The target is small ribosomal subunit protein uS15 from Thermomicrobium roseum.

Target sequence: MALYKAQKAAIIEQFRQHENDTGSTEVQVALLTERINILTEHLREHKHDYHSRRGLMKLVGQRRRLLRYLKRTDAQRYQALIQRLGLRG

Starting nanobody, numbered sequentially along the chain: QVQLQESGGGLVQAGGSLRLSCTTSGFTYNLYIISWFRQAPGEEREFVGAIRWNGVPLDYADSVKGRFTISRDNAKNTFYLQMNSLKTEDTAVYYCAKGSILLDPRDPNAIDYWGQGTQVTVSS

Co-folded model of the target and the binder:
């Protein structure tokens, strides 16, 4: 349930056009959030797909670790990102 | 190809209301922010408000807070700007705009795509 290659490239390109040195964490969180949302919708219809469910939990853990890192190192960027994504650290 | 098209502008009396629409198409990324900006003659584009892709409002300019509301339809391809208690100072061309979730939606330089604009004229 990963993003299509072309969709992933488009996301990275848009972020690179507007990013500077601090953008790689936010880009990773955004990509993970897109994948998490897609996989969550998939699992609503395929509730017993245990392989995809395990994959979802891995993605959620990865995003949580990145968000925790961003919160420790730059609280202002962290707050802006979670507000724009609608997340709670 | 990403497109945004505004509609619903017109002439309205001060104190009146108007609802603008922004029809979107061609988006290849599901996480984005839709912003409304406005531009009076001879002025720079001014931020009005922003809403996340999922229909939850993110922010409003202080000058419109309490009077304007941004929303999204159930079809998820149209965003609205409801403008109440209009003032002559609200006269402007209104733009909807698509930006990245990584950038400040208040900054016009952070916007990826702009609509063509729709004129709102508030007469006293």
């Amino acid at each position: 349930m990963a993003l299509y290659k072309a969709q992933k490239a488009a996301i990275i390109e848009q972020f690179r056009q507007h990013e500077n040195d601090t953008g790689s964490t936010e880009v990773q969180v955004a990509l993970l959030t897109e994948r998490i949302n897609i996989l969550t919708e998939h699992l609503r219809e395929h509730k017993h797909d245990y392989h995809s469910r395990r994959g979802l939990m891995k993605l959620v853990g990865q995003r949580r670790r990145l968000l925790r890192y961003l919160k420790r190192t730059d609280a202002q960027r962290y707050q802006a990102l979670i507000q724009r994504l609608g997340l709670r650290g | 190809q990403v497109q945004l098209q505004e509609s619903g502008g017109g002439l309205v009396q001060a104190g009146g209301s108007l609802r603008l629409s922004c029809t979107t198409s061609g988006f290849t990324y599901n996480l984005y922010i839709i912003s409304w900006f406005r531009q009076a003659p001879g002025e720079e584009r001014e931020f009005v408000g922003a809403i996340r892709w999922n229909g939850v409002p993110l922010d409003y300019a202080d000058s419109v807070k309490g009077r304007f509301t941004i929303s999204r339809d159930n079809a998820k391809n149209t965003f609205y700007l409801q403008m109440n208690s209009l003032k002559t100072e609200d006269t402007a061309v209104y733009y909807c705009a698509k930006g990245s979730i990584l950038l400040d939606p208040r900054d016009p330089n952070a916007i990826d795509y702009w609509g063509q604009g729709t004129q709102v004229t508030v007469s006293s």

Every structure and binding effect described here is a computational prediction, not a measurement.

## Trial 1: Tyr29

What does Y29S do, given that Tyr29 in the binder's CDR1 loop rests against target Ile11?

Predicted binding is far weaker, so the starting design remains the running best. The model finds no reliable placement for the variant. Serine may give up the ring's packing without supplying anything in return.

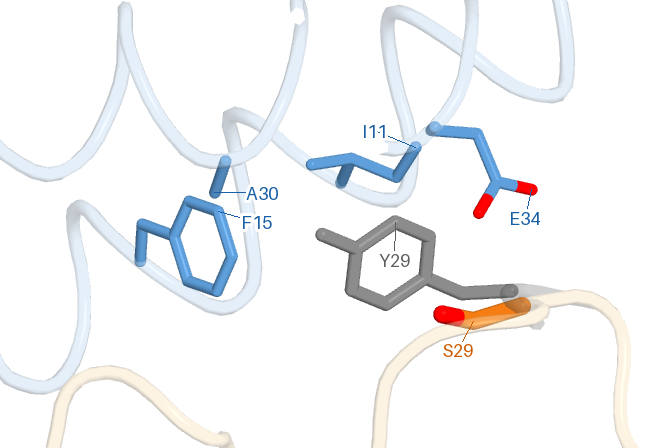
Y29S overlaid on the earlier pose, with the old side chain gray, the new one orange, and target Ile11, Phe15 and Glu34 blue. The close-ups each come from a single predicted structure, whose polar contacts are dashed; the discussion ignores those that don't recur across predictions.

## Trial 2: Leu31 and Leu103

Binder Leu31 touches target Thr33 and Glu34, while CDR3's Leu103 touches target His18 and hydrogen-bonds through its backbone to Arg84. How does L31I+L103R fare?

Predicted affinity increases, and both mutations are carried forward. Ile31 keeps leucine's contacts, reaches target Asn37 and adds a backbone hydrogen bond to Glu34. Arg103 retains only the Arg84 bond. Binder Arg52 trades packing against target Arg84 and Leu85 for a bond to Arg84's backbone. Isoleucine may fit the helix better, but neither mutation can be credited alone.

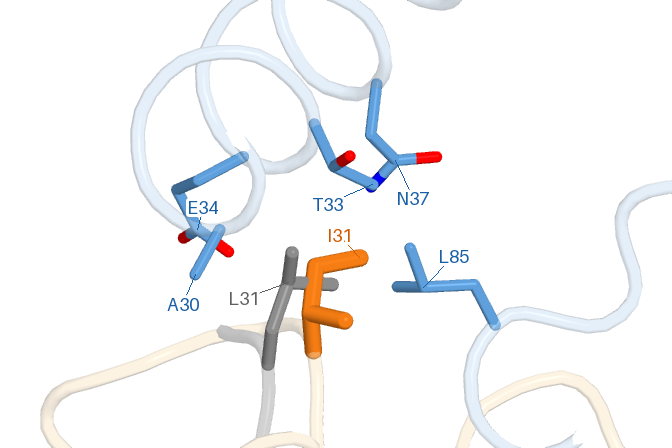
L31I beside target Thr33, Glu34 and Asn37.

## Trial 3: Arg103

Binder Arg103 holds target Arg84 through a backbone hydrogen bond. What follows from R103Q?

The variant is much less likely to bind, by the model, and Arg103 stays. No dependable complex emerges. Glutamine has the same backbone and uncharged leucine is tolerated here, so the contacts do not explain the loss.

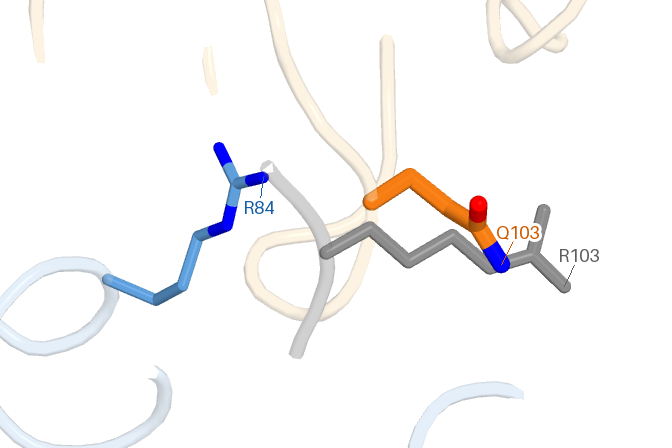
R103Q beside target Arg84.

## Trial 4: Leu58

What happens when L58T shortens the CDR2 leucine that lies against target Gln83?

Predicted affinity is about the same, and the running best keeps Leu58. Thr58 makes no lasting contact with the target, which suggests that the Gln83 packing contributes little.

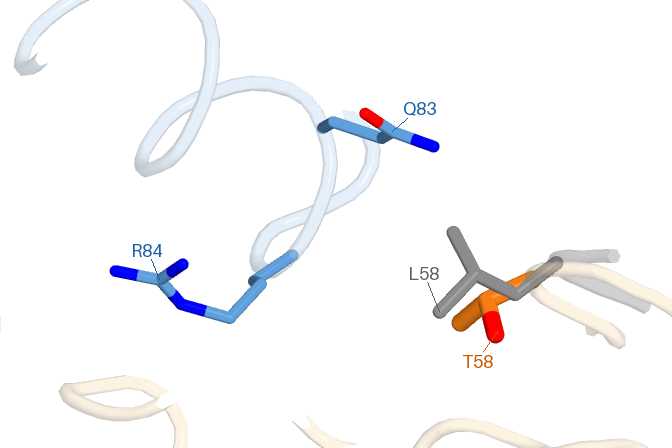
L58T near target Gln83 and Arg84.

## Trial 5: Thr28

Thr28 in CDR1 only grazes target Gln7. What is the effect of T28L?

It is expected to enhance affinity, and Leu28 joins the running best. The larger, more hydrophobic side chain has no steady partner on the target, so the contacts leave this gain unexplained.

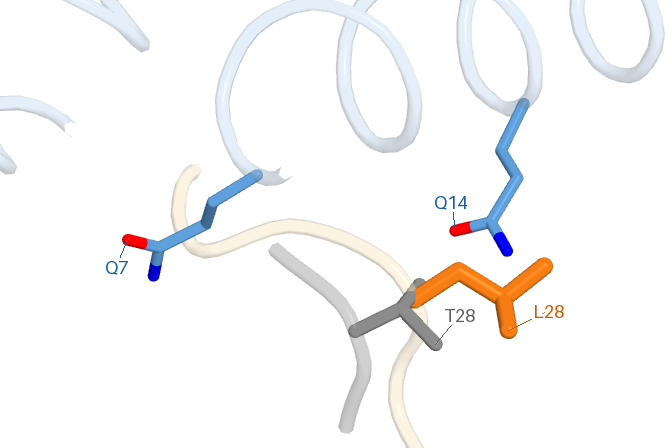
T28L with target Gln7 and Gln14.

## Trial 6: Ile101

Ile101 in CDR3 nestles against target Ala30 and Leu85, its backbone bonded to Arg84. How does I101E compare?

Predicted affinity is far lower, and isoleucine is retained. The model cannot settle on a bound arrangement, probably because burying a carboxylate against nonpolar side chains is costly.

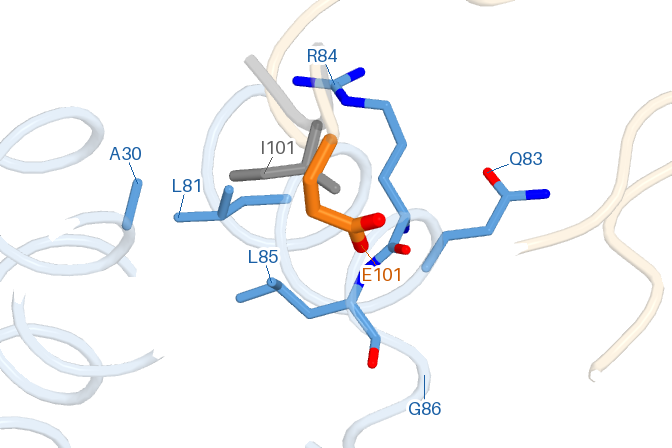
I101E overlaid on the earlier pose, near target Ala30, Arg84 and Leu85.

## Trial 7: Leu102

Binder Leu102 sits among target Phe15, Glu26, Val27 and Ala30, with a backbone hydrogen bond to Arg84. What does L102Y bring?

Predicted binding becomes much weaker, so Leu102 stays. The variant's position on the target is uncertain. Tyrosine's rigid ring and hydroxyl may be too bulky and polar for this largely hydrophobic site.

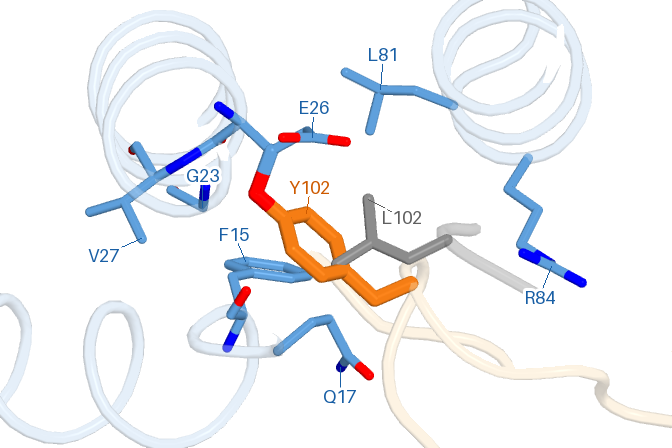
L102Y among target Phe15, Glu26, Val27 and Arg84.

## Trial 8: Ser100

Ser100 in CDR3 has no consistent contact with the target. What if S100Y puts a ring there?

Predicted affinity decreases sharply, and the mutation is dropped. No convincing binding mode appears. A small residue may be needed to leave room for the neighbouring loop residues to seat themselves.

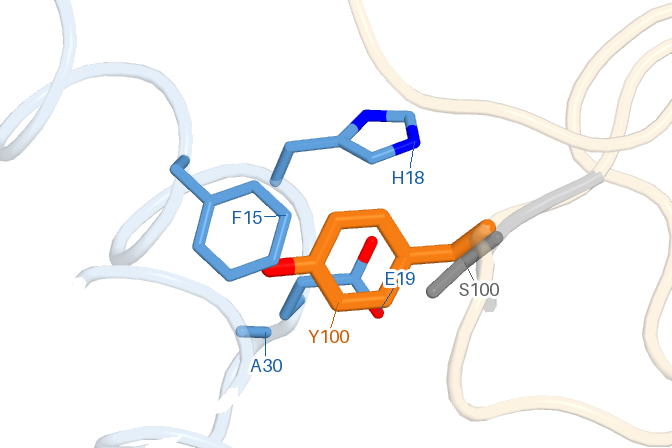
S100Y overlaid on the earlier pose, near target Phe15, His18 and Glu19.

## Trial 9: Ser100

How does S100R, with a long, flexible side chain, compare with the same unengaged serine?

Predicted binding is weaker, and serine remains. Arg100 reaches target Gln14. Binder Ile31 and Ile101 pick up target Phe15, and binder Leu102 picks up Gln17, but Ile101 loses target Ala30. The added contacts may reflect a loop pushed out of its preferred fit.

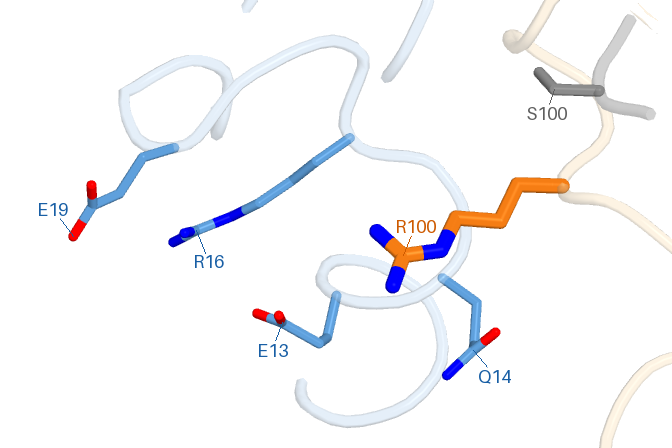
S100R near target Glu13, Gln14, Arg16 and Glu19.

## Trial 10: Asn30 and Trp53

Binder Asn30 touches target Glu34 and hydrogen-bonds to it through side chain and backbone, while CDR2's Trp53 covers target Leu85. What comes of N30Y+W53V?

The pair is expected to reduce affinity greatly, and neither mutation is kept. The model yields no trustworthy complex. Losing the amide's hydrogen bond, the broad tryptophan surface or both could be responsible.

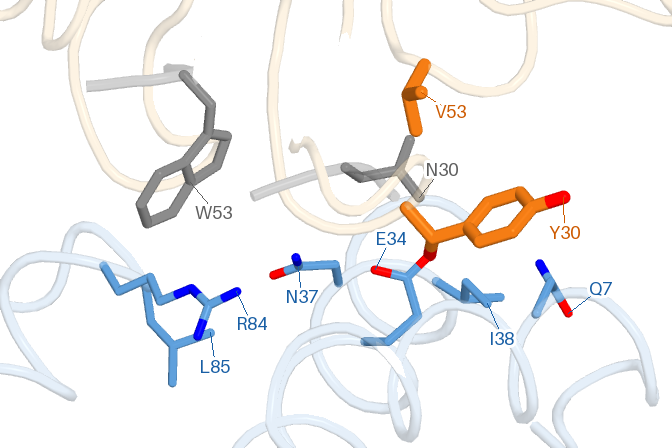
N30Y+W53V with target Glu34, Asn37, Arg84 and Leu85.

## Trial 11: Leu102

What does L102R do where the binder's leucine meets target Phe15, Glu26, Val27 and Ala30?

By the model, this design is far less likely to bind, and it is set aside. It has no well-defined placement. Although Glu26 offers an opposite charge, the site seems to prefer a compact hydrocarbon to either arginine or tyrosine.

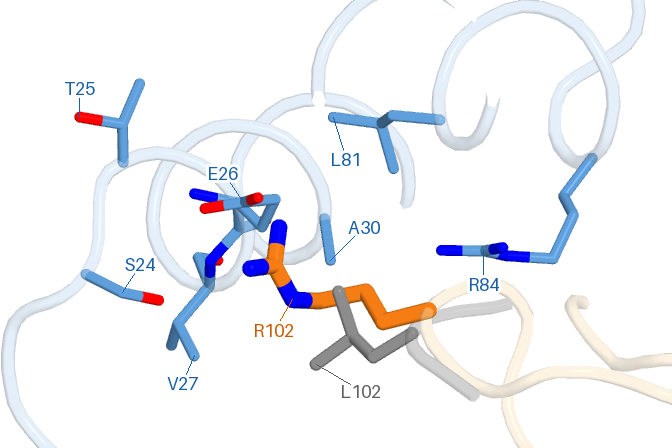
L102R overlaid on the earlier pose, near target Glu26, Val27, Ala30 and Arg84.

## Trial 12: Ile101

How does I101K fare, placing a positive charge where the binder's isoleucine touches target Ala30 and Leu85?

Predicted affinity is much lower, leaving the running best unchanged. The variant cannot be placed reliably. With both charges disfavoured, this patch probably needs a nonpolar partner.

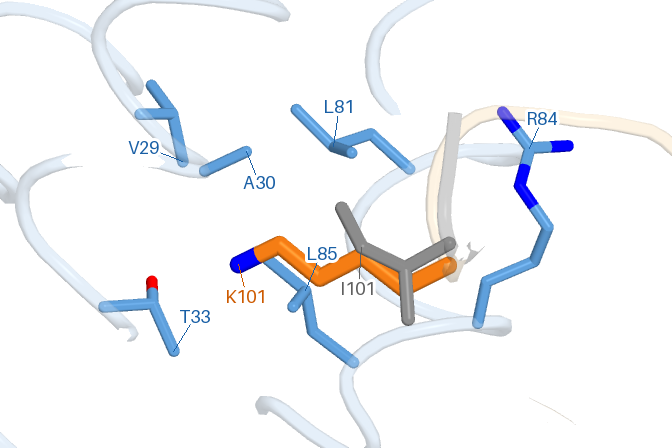
I101K overlaid on the earlier pose, near target Ala30, Leu81, Arg84 and Leu85.

## Trial 13: Tyr29

In the running best, binder Tyr29 contacts target Ile11, Phe15 and Glu34. What happens with Y29N?

Predicted binding is stronger, and Asn29 is carried forward. It lies against target Gln14, as binder Leu28 now does, while binder Asn30 loses its packing on Glu34 but keeps its hydrogen bonds. Asparagine may let CDR1 settle differently, in a way serine does not in the starting design.

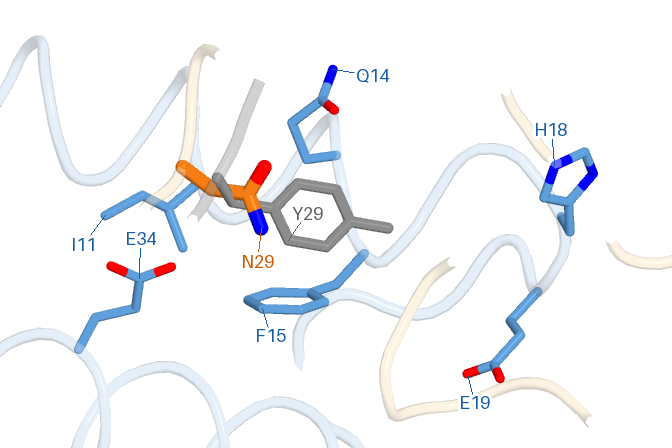
Y29N with target Ile11, Gln14, Phe15 and Glu34.

## Trial 14: Ser100

Binder Ser100 now just brushes target Phe15. What does S100N change?

Predicted affinity decreases, so Ser100 stays. Asn100 packs against Phe15, but binder Leu28 and Asn29 both lose target Gln14, with Leu28 moving to target Ala10. Even a modest enlargement here appears to disturb contacts elsewhere.

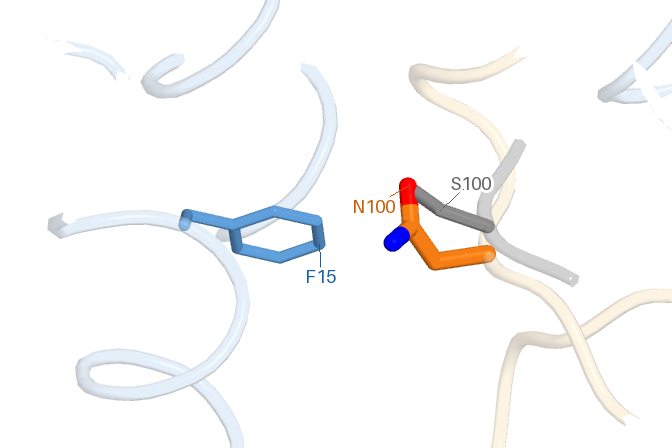
S100N beside target Phe15.

## Trial 15: Arg52

Arg52 in CDR2 hydrogen-bonds to the backbone of target Gln83 and Arg84 and leans on Gly86. What is the result of R52N?

Predicted affinity is lower, and arginine is retained. Asn52 keeps only the Arg84 bond. Binder Trp53 gains target Thr33, but binder Leu58 loses Gln83 and binder Asp112 loses its hydrogen bond to target His18. Asparagine is probably too short to span this helix end.

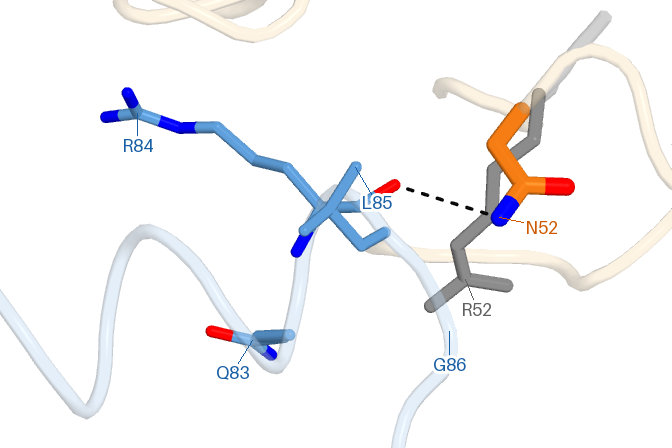
R52N near target Gln83, Arg84, Leu85 and Gly86.

## Trial 16: Leu28

With binder Leu28 resting on target Gln14, what does L28Q do?

It is expected to reduce affinity substantially, and Leu28 stays. The model gives no assured bound position. Leucine's nonpolar surface may support this arrangement of CDR1, though its contact with Gln14 hardly explains so large a loss.

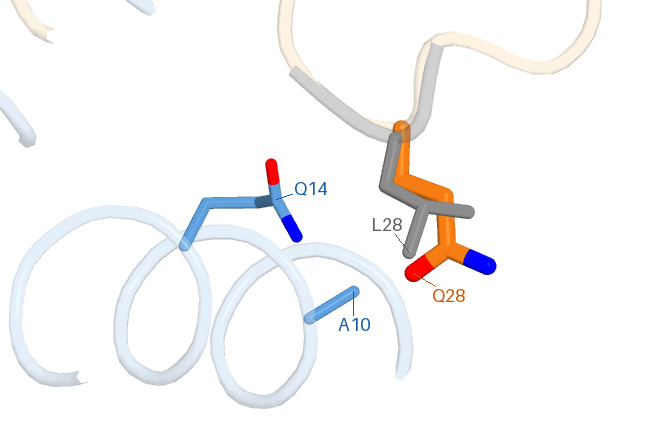
L28Q overlaid on the earlier pose, near target Ala10 and Gln14.

## The overall best

The best design carries T28L+Y29N+L31I+L103R. Its predicted binding is far stronger than that of the starting nanobody, and its interface is modelled with confidence.

Final sequence: QVQLQESGGGLVQAGGSLRLSCTTSGFLNNIYIISWFRQAPGEEREFVGAIRWNGVPLDYADSVKGRFTISRDNAKNTFYLQMNSLKTEDTAVYYCAKGSILRDPRDPNAIDYWGQGTQVTVSS

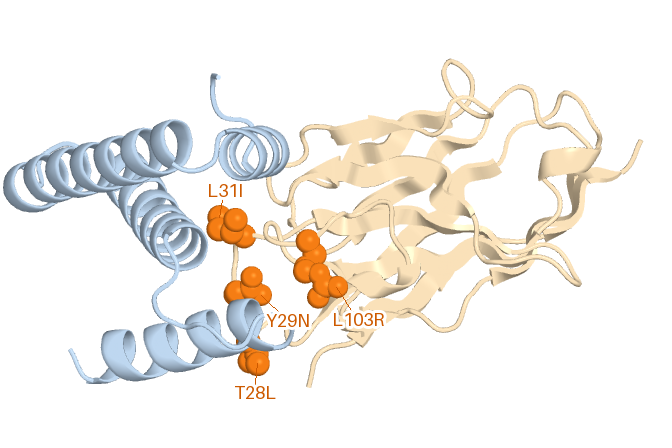
The whole final complex, with the target pale blue, the binder pale orange and the side chains changed from the start as orange spheres.

What does this target want from a binder?

The predictions favour aliphatic side chains at binder positions 101 and 102, covering the patch around target Phe15, Val27, Ala30 and Leu85, while the backbone of binder residues 101 to 103 bonds to target Arg84. They also favour a small serine at 100 and arginine over glutamine at 103. In the final complex, binder Arg103 and Asp112 hydrogen-bond to target His18.

In CDR1, the preferred arrangement sets Leu28 and Asn29 against target Gln14, with Asn30 and Ile31 bonded to target Glu34. In CDR2, long Arg52 reaches the target backbone at Gln83 and Arg84, and Trp53 covers target Leu85, while position 58 seems less demanding. Binder positions 30, 31 and 53 are changed only in paired mutations, so their individual needs are uncertain. Binder Lys76 forms a salt bridge with target Glu41 and binder Lys98 bonds to target Gln14, both untested.

The predictions argue against charge at binder position 101, tyrosine or arginine at 102, larger residues at 100, glutamine at 28 or 103, serine at 29, asparagine at 52, and N30Y+W53V together.